Interviewer: The target is a cystatin domain-containing protein from Enterococcus, possibly just one domain of it, with this sequence: MTEIDGGITIPESPTITDEHKKLVEEARKTLDDSSEAIPFALLGTQVVAGTNYWILCKVNMFGPTQSEKLVTYKINKNLQDEVTLLEATTFEF

The starting binder is a nanobody: QLQLVESGGGLVQAGGSMRLSCAASRNINLYGVGWHRQAPGKQRELVAKILVGVTAYADSVKGRFTISRDNTKNTVYLQMNSLKVEDTAVYYCAASSYPGEPDYWGQGTQVTVSS

Predicted structure:
């Protein structure tokens, strides 16, 4: 059973699909492309005018001393299939 | 609407071990969950957190504390080893439904480490 928390649906499984990978690729197009992101967990979805997604990614920043960091992208896909990056939140102490 | 209940606290001798539990009233498998503690007269501090199997720890507890999750029981644990008098505090479980500040807090469980 999927829980609703503030209108957000928490999936039973964090499995990333090809659609989620495309969402992350599209959402990241507006960023300075000095990093790469590998999505690995779907954290939640929310029905709005379209759909919001929270997708957890491993992000490799430029430079070897800046190993991987974990970033959750909040992504909107609207009813016209347009994709917007709304927020990026780093998991750090 | 989410309720968190801590248990497992009590009195323990320095050098000893103790396991805290944070039981959730519903599925929190994809929540960010953290353990915080507050010693008398001090600010509450985060000591451990977990998100989708990824863990992080405060320097003061690294190597001694382990946070883990049992998704089948909606429960998060804090295993505390090599306890010190300085670990004496009320320990709180906190959860966030997505990255950010914790949205939900437990009532806390007292841990007292005697020398």
């Amino acid at each position: 059973m999927t829980e609703i928390d503030g209108g957000i649906t928490i999936p039973e499984s964090p499995t990333i699909t090809d659609e989620h990978k495309k969402l992350v690729e599209e959402a990241r197009k507006t960023l300075d492309d000095s990093s790469e992101a590998i999505p690995f967990a779907l954290l939640g979805t929310q029905v709005v005018a379209g759909t919001n997604y929270w997708i957890l990614c491993k992000v490799n920043m430029f430079g070897p001393t800046q190993s991987e960091k974990l970033v959750t992208y909040k992504i909107n896909k609207n009813l016209q299939d347009e994709v917007t990056l709304l927020e990026a939140t780093t998991f750090e102490f | 609407q989410l309720q968190l209940v801590e248990s497992g606290g009590g009195l323990v001798q320095a050098g000893g071990s103790m396991r805290l539990s944070c039981a959730a009233s519903r599925n929190i498998n994809l929540y960010g969950v953290g353990w915080h503690r507050q010693a008398p007269g001090k600010q509450r501090e985060l000591v451990a957190k977990i998100l989708v199997g990824v863990t992080a720890y405060a320097d003061s507890v690294k190597g001694r504390f382990t946070i883990s999750r049992d998704n089948t029981k909606n429960t998060v644990y804090l295993q505390m080893n090599s306890l010190k008098v300085e670990d004496t505090a009320v320990y709180y479980c906190a959860a966030s439904s997505y990255p950010g500040e914790p949205d939900y807090w437990g009532q806390g469980t007292q841990v007292t480490v005697s020398s």

Where does it sit?

Designer: Across a set of strands and neighbouring loops, largely hydrophobic but with acidic residues such as Asp5. Numbering each chain sequentially, the binder's CDR1 loop lies by target Ile10 and Pro14, CDR2 by Leu56 and Phe91, and CDR3 by Asp5 and Ile8. All structures and outcomes here are computed predictions, plausible but untested by experiment.

Interviewer: With the starting design as the reference, how does L30I/P99E fare?

Designer: It ranks worse. Binder Leu30 rests against target Ile10, Pro11 and Pro14, and binder Pro99 against target Thr72 and Thr89. The candidate cannot be placed reliably, so its contacts are unknown and neither change can be singled out.

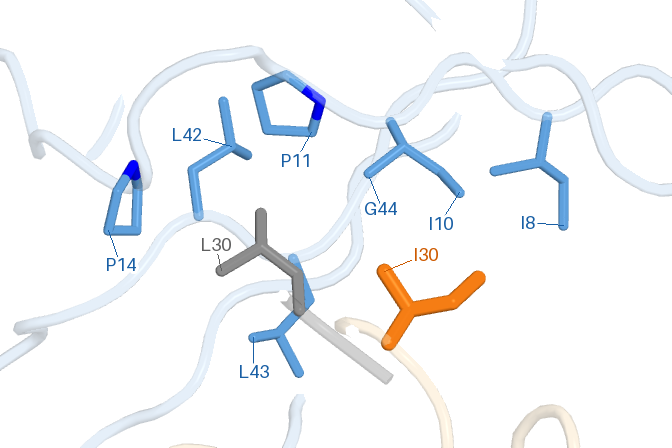
L30I near target Ile10, Pro11 and Pro14, with the old side chain gray, the new one orange and target residues blue. Throughout, dashed lines are the polar contacts of just the one model drawn; the discussion ignores those that don't recur across predictions.

Interviewer: What about G100S, in CDR3?

Designer: That ranks better and becomes the reference. Neither glycine nor serine holds a contact here, but binder Ala56 gains one with target Phe91, and binder Tyr98 with target Thr89. Serine is less flexible and may help by shaping the loop.

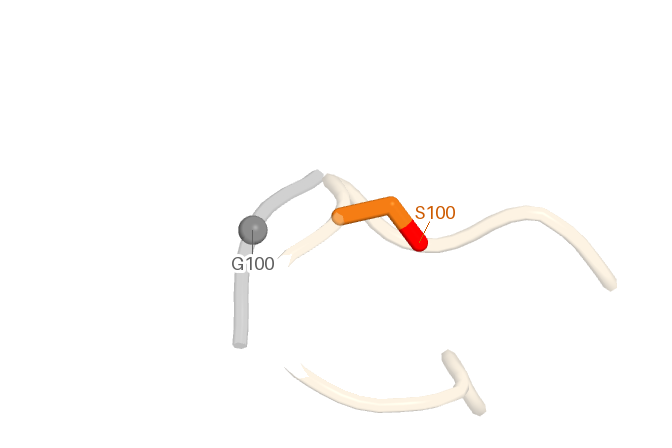
G100S, with the old binder laid onto the new pose and no target residue close enough to draw.

Interviewer: And A56V/S97A?

Designer: It is expected to be a weaker binder. Binder Ala56 meets target Phe91 and Phe93, whereas the bulkier valine only grazes Phe91. Alanine at 97 lacks serine's hydroxyl, and both it and binder Tyr31 lose contact with target Asp5. Either site could account for the decline.

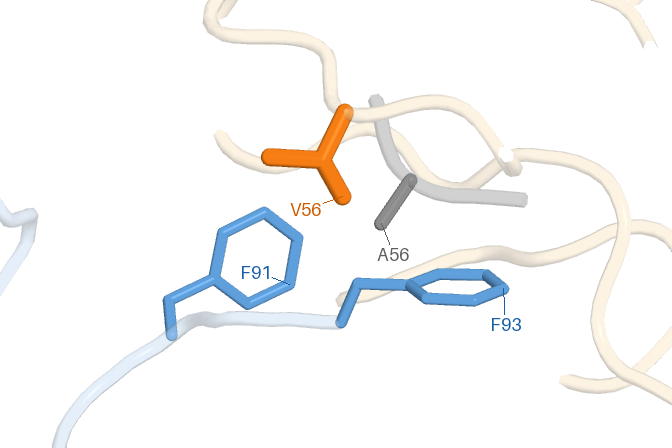
A56V beside target Phe91 and Phe93.

Interviewer: How does R26W/A58V compare?

Designer: It ranks lower. Binder Arg26 lightly contacts the target's acidic Glu3 and Asp5, while the uncharged tryptophan finds no lasting partner. Position 58 meets target Phe93 with either side chain. Despite gains elsewhere, binder Tyr31 and Ser97 let go of target Asp5, which may matter more.

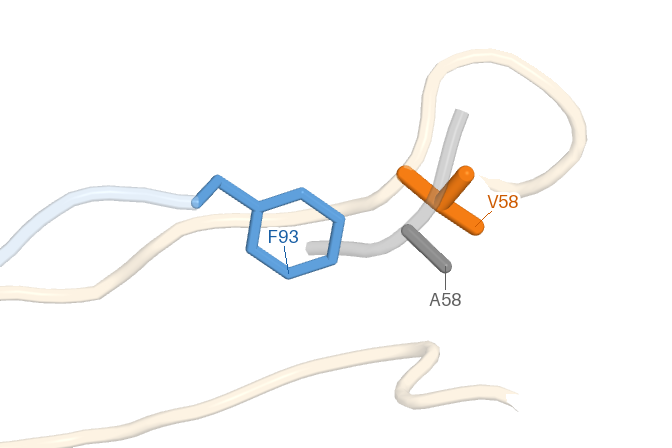
A58V beside target Phe93.

Interviewer: What does N29I do?

Designer: This candidate ranks worse. Neither side chain at this CDR1 position consistently reaches the target, although binder Tyr98 loses target Thr89. The contacts offer no clear explanation.

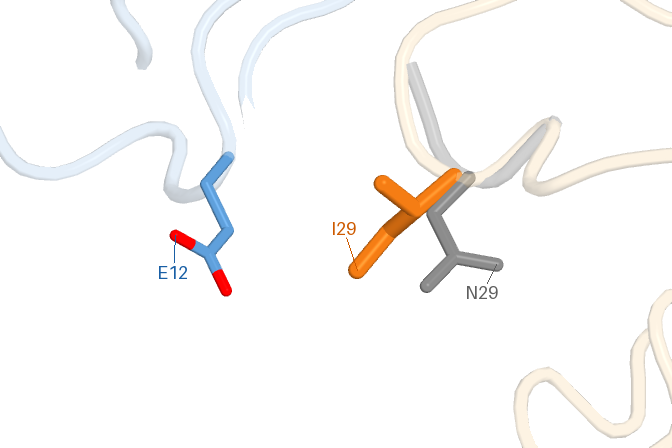
N29I near target Glu12.

Interviewer: And L30W/K49W?

Designer: It ranks far worse, with no dependable placement. In the reference, binder Leu30 fits against target Ile10, Pro11 and Pro14. Binder Lys49 lies along target Phe91 and Phe93 and hydrogen bonds to the backbone of Glu92. Tryptophan may be too bulky for either spot.

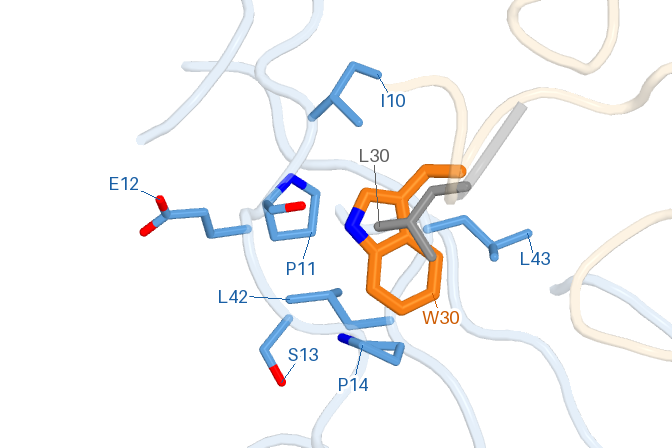
L30W laid onto the earlier design's pose, near target Ile10, Pro11 and Pro14.

Interviewer: What comes of P102R?

Designer: It ranks about the same, so the reference stands. Where proline has no regular partner, arginine forms a salt bridge with target Asp5. However, binder Tyr31 loses its hydrogen bond to that aspartate and binder Ala56 loses target Phe91, so gains and losses may cancel.

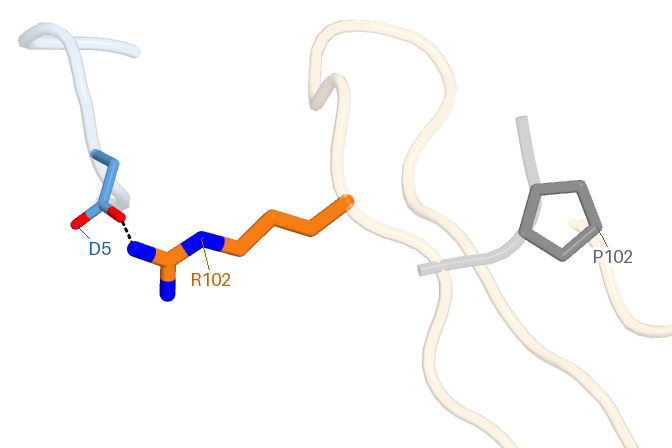
P102R near target Asp5, with the old binder laid onto the new pose.

Interviewer: How about Y98I/E101R?

Designer: This is expected to be a stronger binder, and both changes carry forward. Binder Tyr98 touches target Leu43, Trp54, Thr72 and Thr89, hydrogen bonding to Thr72; isoleucine instead settles against target Ile8 and Trp54. At 101, an unengaged glutamate becomes an arginine that forms a salt bridge with target Asp5 and leans on Ile8. Complementing that negative charge plausibly helps, though the pair shares the credit.

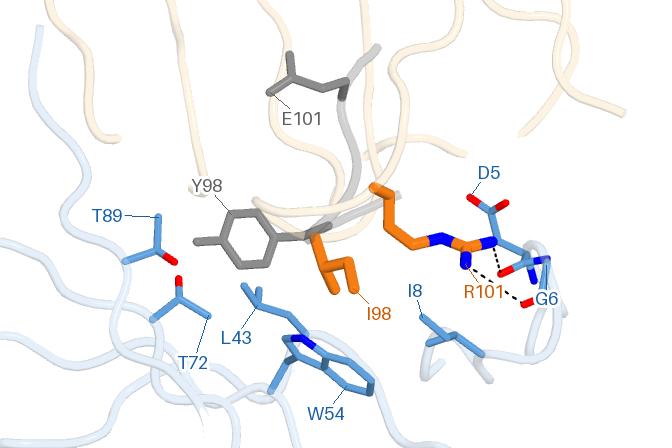
Y98I/E101R among target Asp5, Ile8, Trp54 and Thr72.

Interviewer: What happens with K49Y/V52I?

Designer: It ranks far lower and has no trustworthy pose. Binder Val52 normally touches target Leu56, while binder Lys49 spans target Phe91 to Phe93 and bonds to the backbone there. Tyrosine may be a poor substitute for that flexible chain and charged tip, but the larger isoleucine could also be responsible.

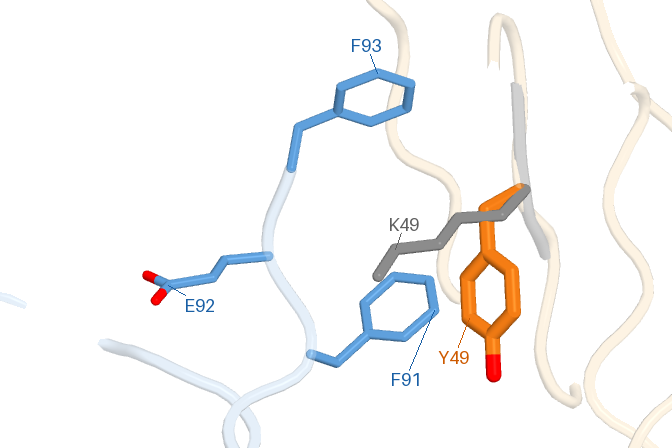
K49Y laid onto the earlier design's pose, beside target Phe91, Glu92 and Phe93.

Interviewer: And S97N alone?

Designer: It is expected to be a much weaker binder. Binder Ser97 hydrogen bonds to target Asp5 and touches Ile10, whereas asparagine merely brushes target Ile4. Binder Ile98 and Pro99 also change partners, suggesting that the longer side chain displaces CDR3.

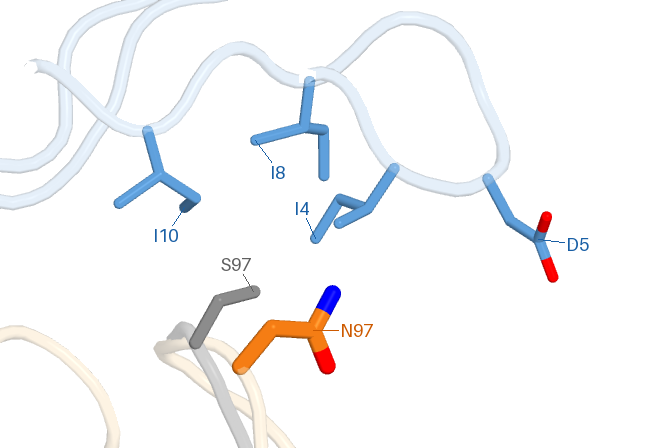
S97N near target Ile4, Asp5, Ile8 and Ile10.

Interviewer: Where does I98F/R101E land?

Designer: It ranks far worse. Phenylalanine keeps target Ile8 and Trp54 and adds Ile10, Leu43 and Gly44. But glutamate loses the salt bridge to target Asp5, and binder Tyr104 loses its hydrogen bond there. Broader hydrophobic contact apparently cannot make up for those polar interactions.

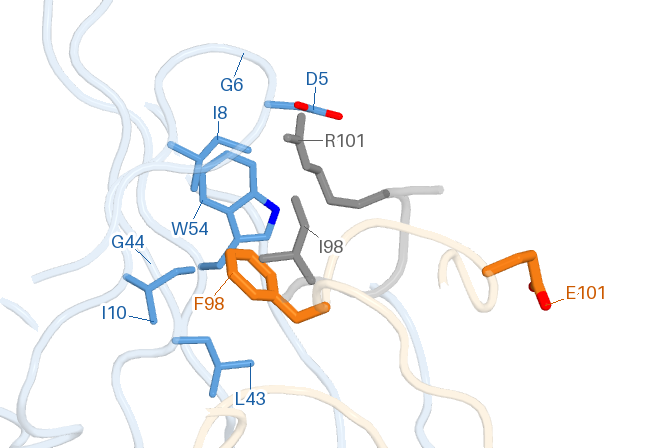
I98F/R101E among target Asp5, Ile8, Leu43 and Trp54.

Interviewer: What about L30I/A56R?

Designer: The ranking is essentially unchanged, and neither change is kept. Isoleucine adds target Ile10 and Leu43 to leucine's contacts with Pro11 and Pro14. Arginine retains alanine's contact with target Phe91, reaches Phe93 and forms a salt bridge with Glu92, while binder Val54 loses target Phe91. Extra contacts need not improve a design.

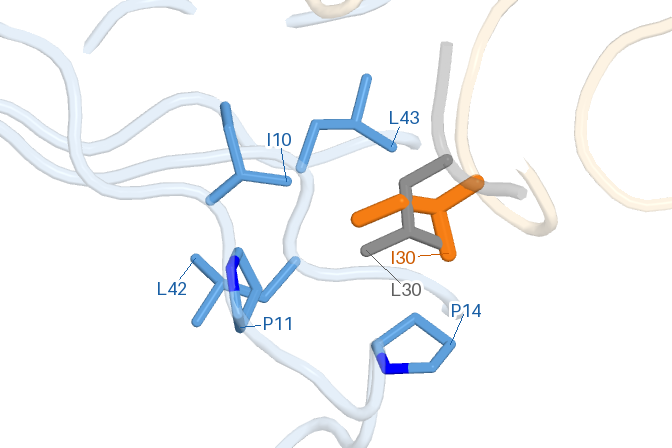
L30I beside target Ile10, Pro11, Pro14 and Leu43.

Interviewer: And V54I, in CDR2?

Designer: That ranks lower. Both side chains sit against target Leu70 and Phe91, so the contacts do not explain it. Perhaps there is little room for another carbon.

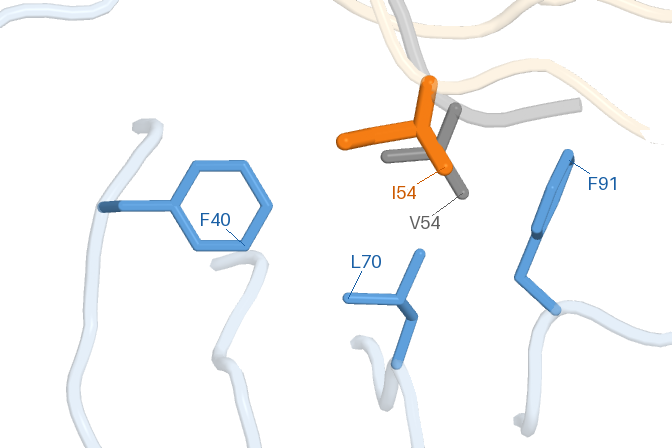
V54I near target Phe40, Leu70 and Phe91.

Interviewer: How does L30V/A56G do?

Designer: It ranks higher and becomes the reference. Valine keeps target Pro11 and Pro14 and adds Ser13 and Leu43. Glycine gives up target Phe91 and only skims Phe93. Meanwhile, binder Asn29 gains a hydrogen bond to the backbone of target Glu12, and binder Val52 reaches target Pro14 and Ala41. The smaller residues may together let the loops settle closer.

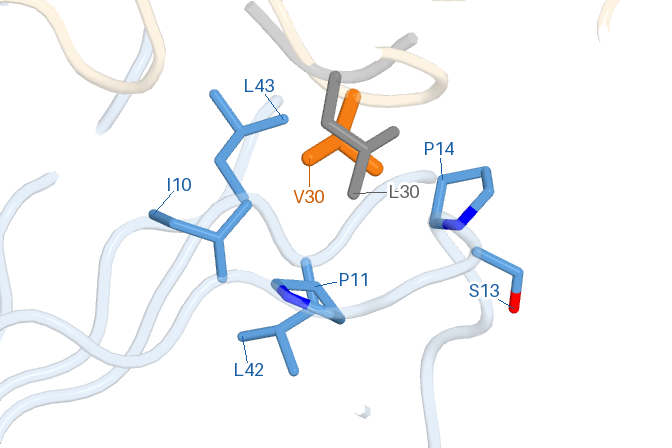
L30V beside target Pro11, Ser13, Pro14 and Leu43.

Interviewer: What does S97N do on this reference?

Designer: It ranks worse. Asparagine touches target Asp5 and Ile10 but lacks serine's hydrogen bond. Binder Arg101 also loses its salt bridge to that aspartate, and a new hydrogen bond from binder Tyr31 seems insufficient compensation.

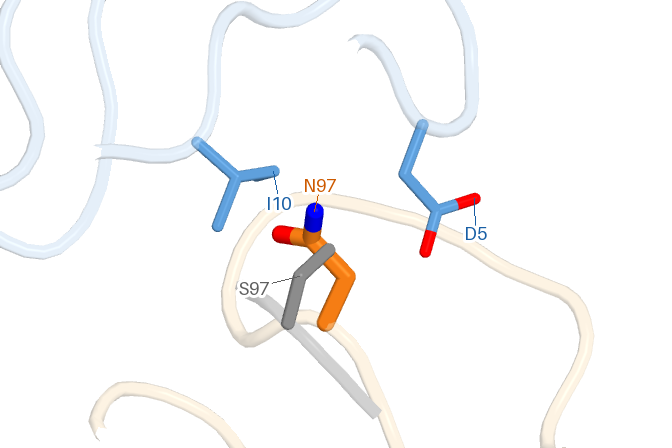
S97N beside target Asp5 and Ile10.

Interviewer: And the combination S97N/P102R?

Designer: It ranks about level with the reference, which stays. Asparagine contacts target Asp5 without serine's hydrogen bond, but arginine, unlike proline, forms a salt bridge there and touches target Gly6. Since S97N alone ranks worse, the arginine appears to offset its cost.

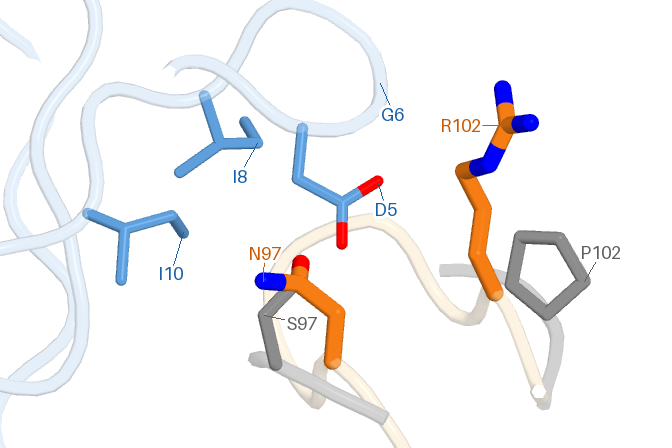
S97N/P102R near target Asp5, Gly6, Ile8 and Ile10.

Interviewer: What about V30L/R101E?

Designer: A much weaker binder is expected. Leucine trades target Ser13 and Leu43 for Ile10, and binder Asn29 loses its bond to target Glu12. Glutamate gives up arginine's hold on target Asp5 and Ile8, touching Ile4 instead. Charge repulsion is a likely contributor, though it is not isolated here.

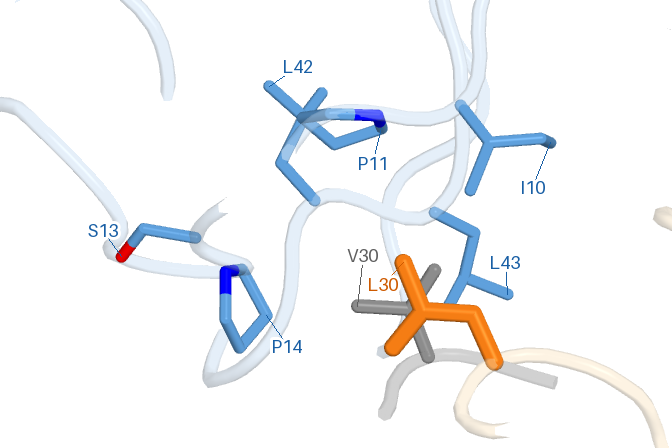
V30L near target Ile10, Pro11, Ser13, Pro14 and Leu43.

Interviewer: And P102R by itself on this reference?

Designer: It ranks much the same and is not kept. Arginine adds a contact with target Gly6 that proline lacks, but no salt bridge. Binder Tyr31 gains a hydrogen bond to target Asp5, while binder Ile98 leaves target Ile8 and Trp54 for Thr72, which looks like an even exchange.

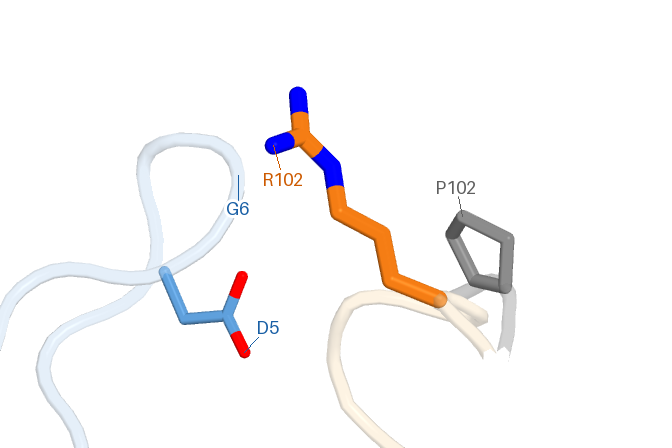
P102R near target Asp5 and Gly6.

Interviewer: Which design is best overall?

Designer: The one carrying L30V/A56G/Y98I/G100S/E101R. It ranks far better than the start, and its interface is predicted with moderate confidence. Its sequence is: QLQLVESGGGLVQAGGSMRLSCAASRNINVYGVGWHRQAPGKQRELVAKILVGVTGYADSVKGRFTISRDNTKNTVYLQMNSLKVEDTAVYYCAASSIPSRPDYWGQGTQVTVSS

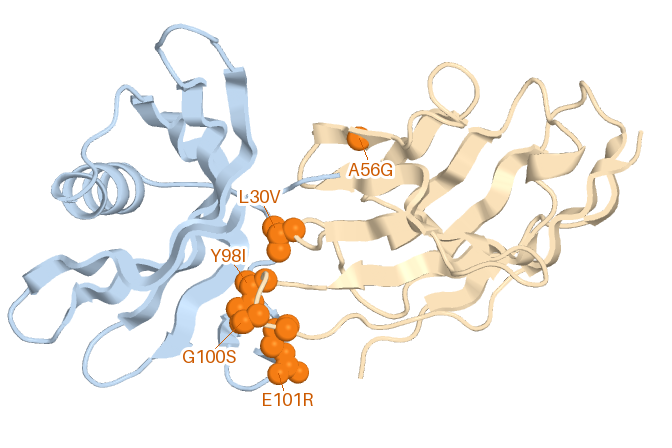
The whole final complex, with the target pale blue, the binder pale orange and side chains that differ from the start as orange spheres.

Interviewer: So what does this target want from a binder?

Designer: The predictions favor surrounding target Asp5 with hydrogen bond donors and positive charge, here binder Ser97, Tyr104 and Arg101. Beside them, binder Ile98 covers target Ile8, Leu43 and Trp54, and binder Pro99 meets target Thr72 and Thr89. Serine is preferred to glycine at binder position 100, perhaps for loop shape.

Elsewhere they favor modest hydrophobic side chains: binder Val30 by target Pro11 and Pro14, binder Leu51 and Val52 by target Leu56, and binder Val54 by target Leu70. Glycine at 56 is supported only in company with Val30. Binder Lys49 suits the target's Phe91 to Phe93 stretch, offering a hydrocarbon chain to the rings and an amine to the backbone.

They disfavor isoleucine at binder positions 29 and 54, and asparagine at 97 on its own. On the less direct evidence of paired changes, they also disfavor glutamate at 99 or 101, tryptophan at 26 or 30, and aromatic replacements for Lys49.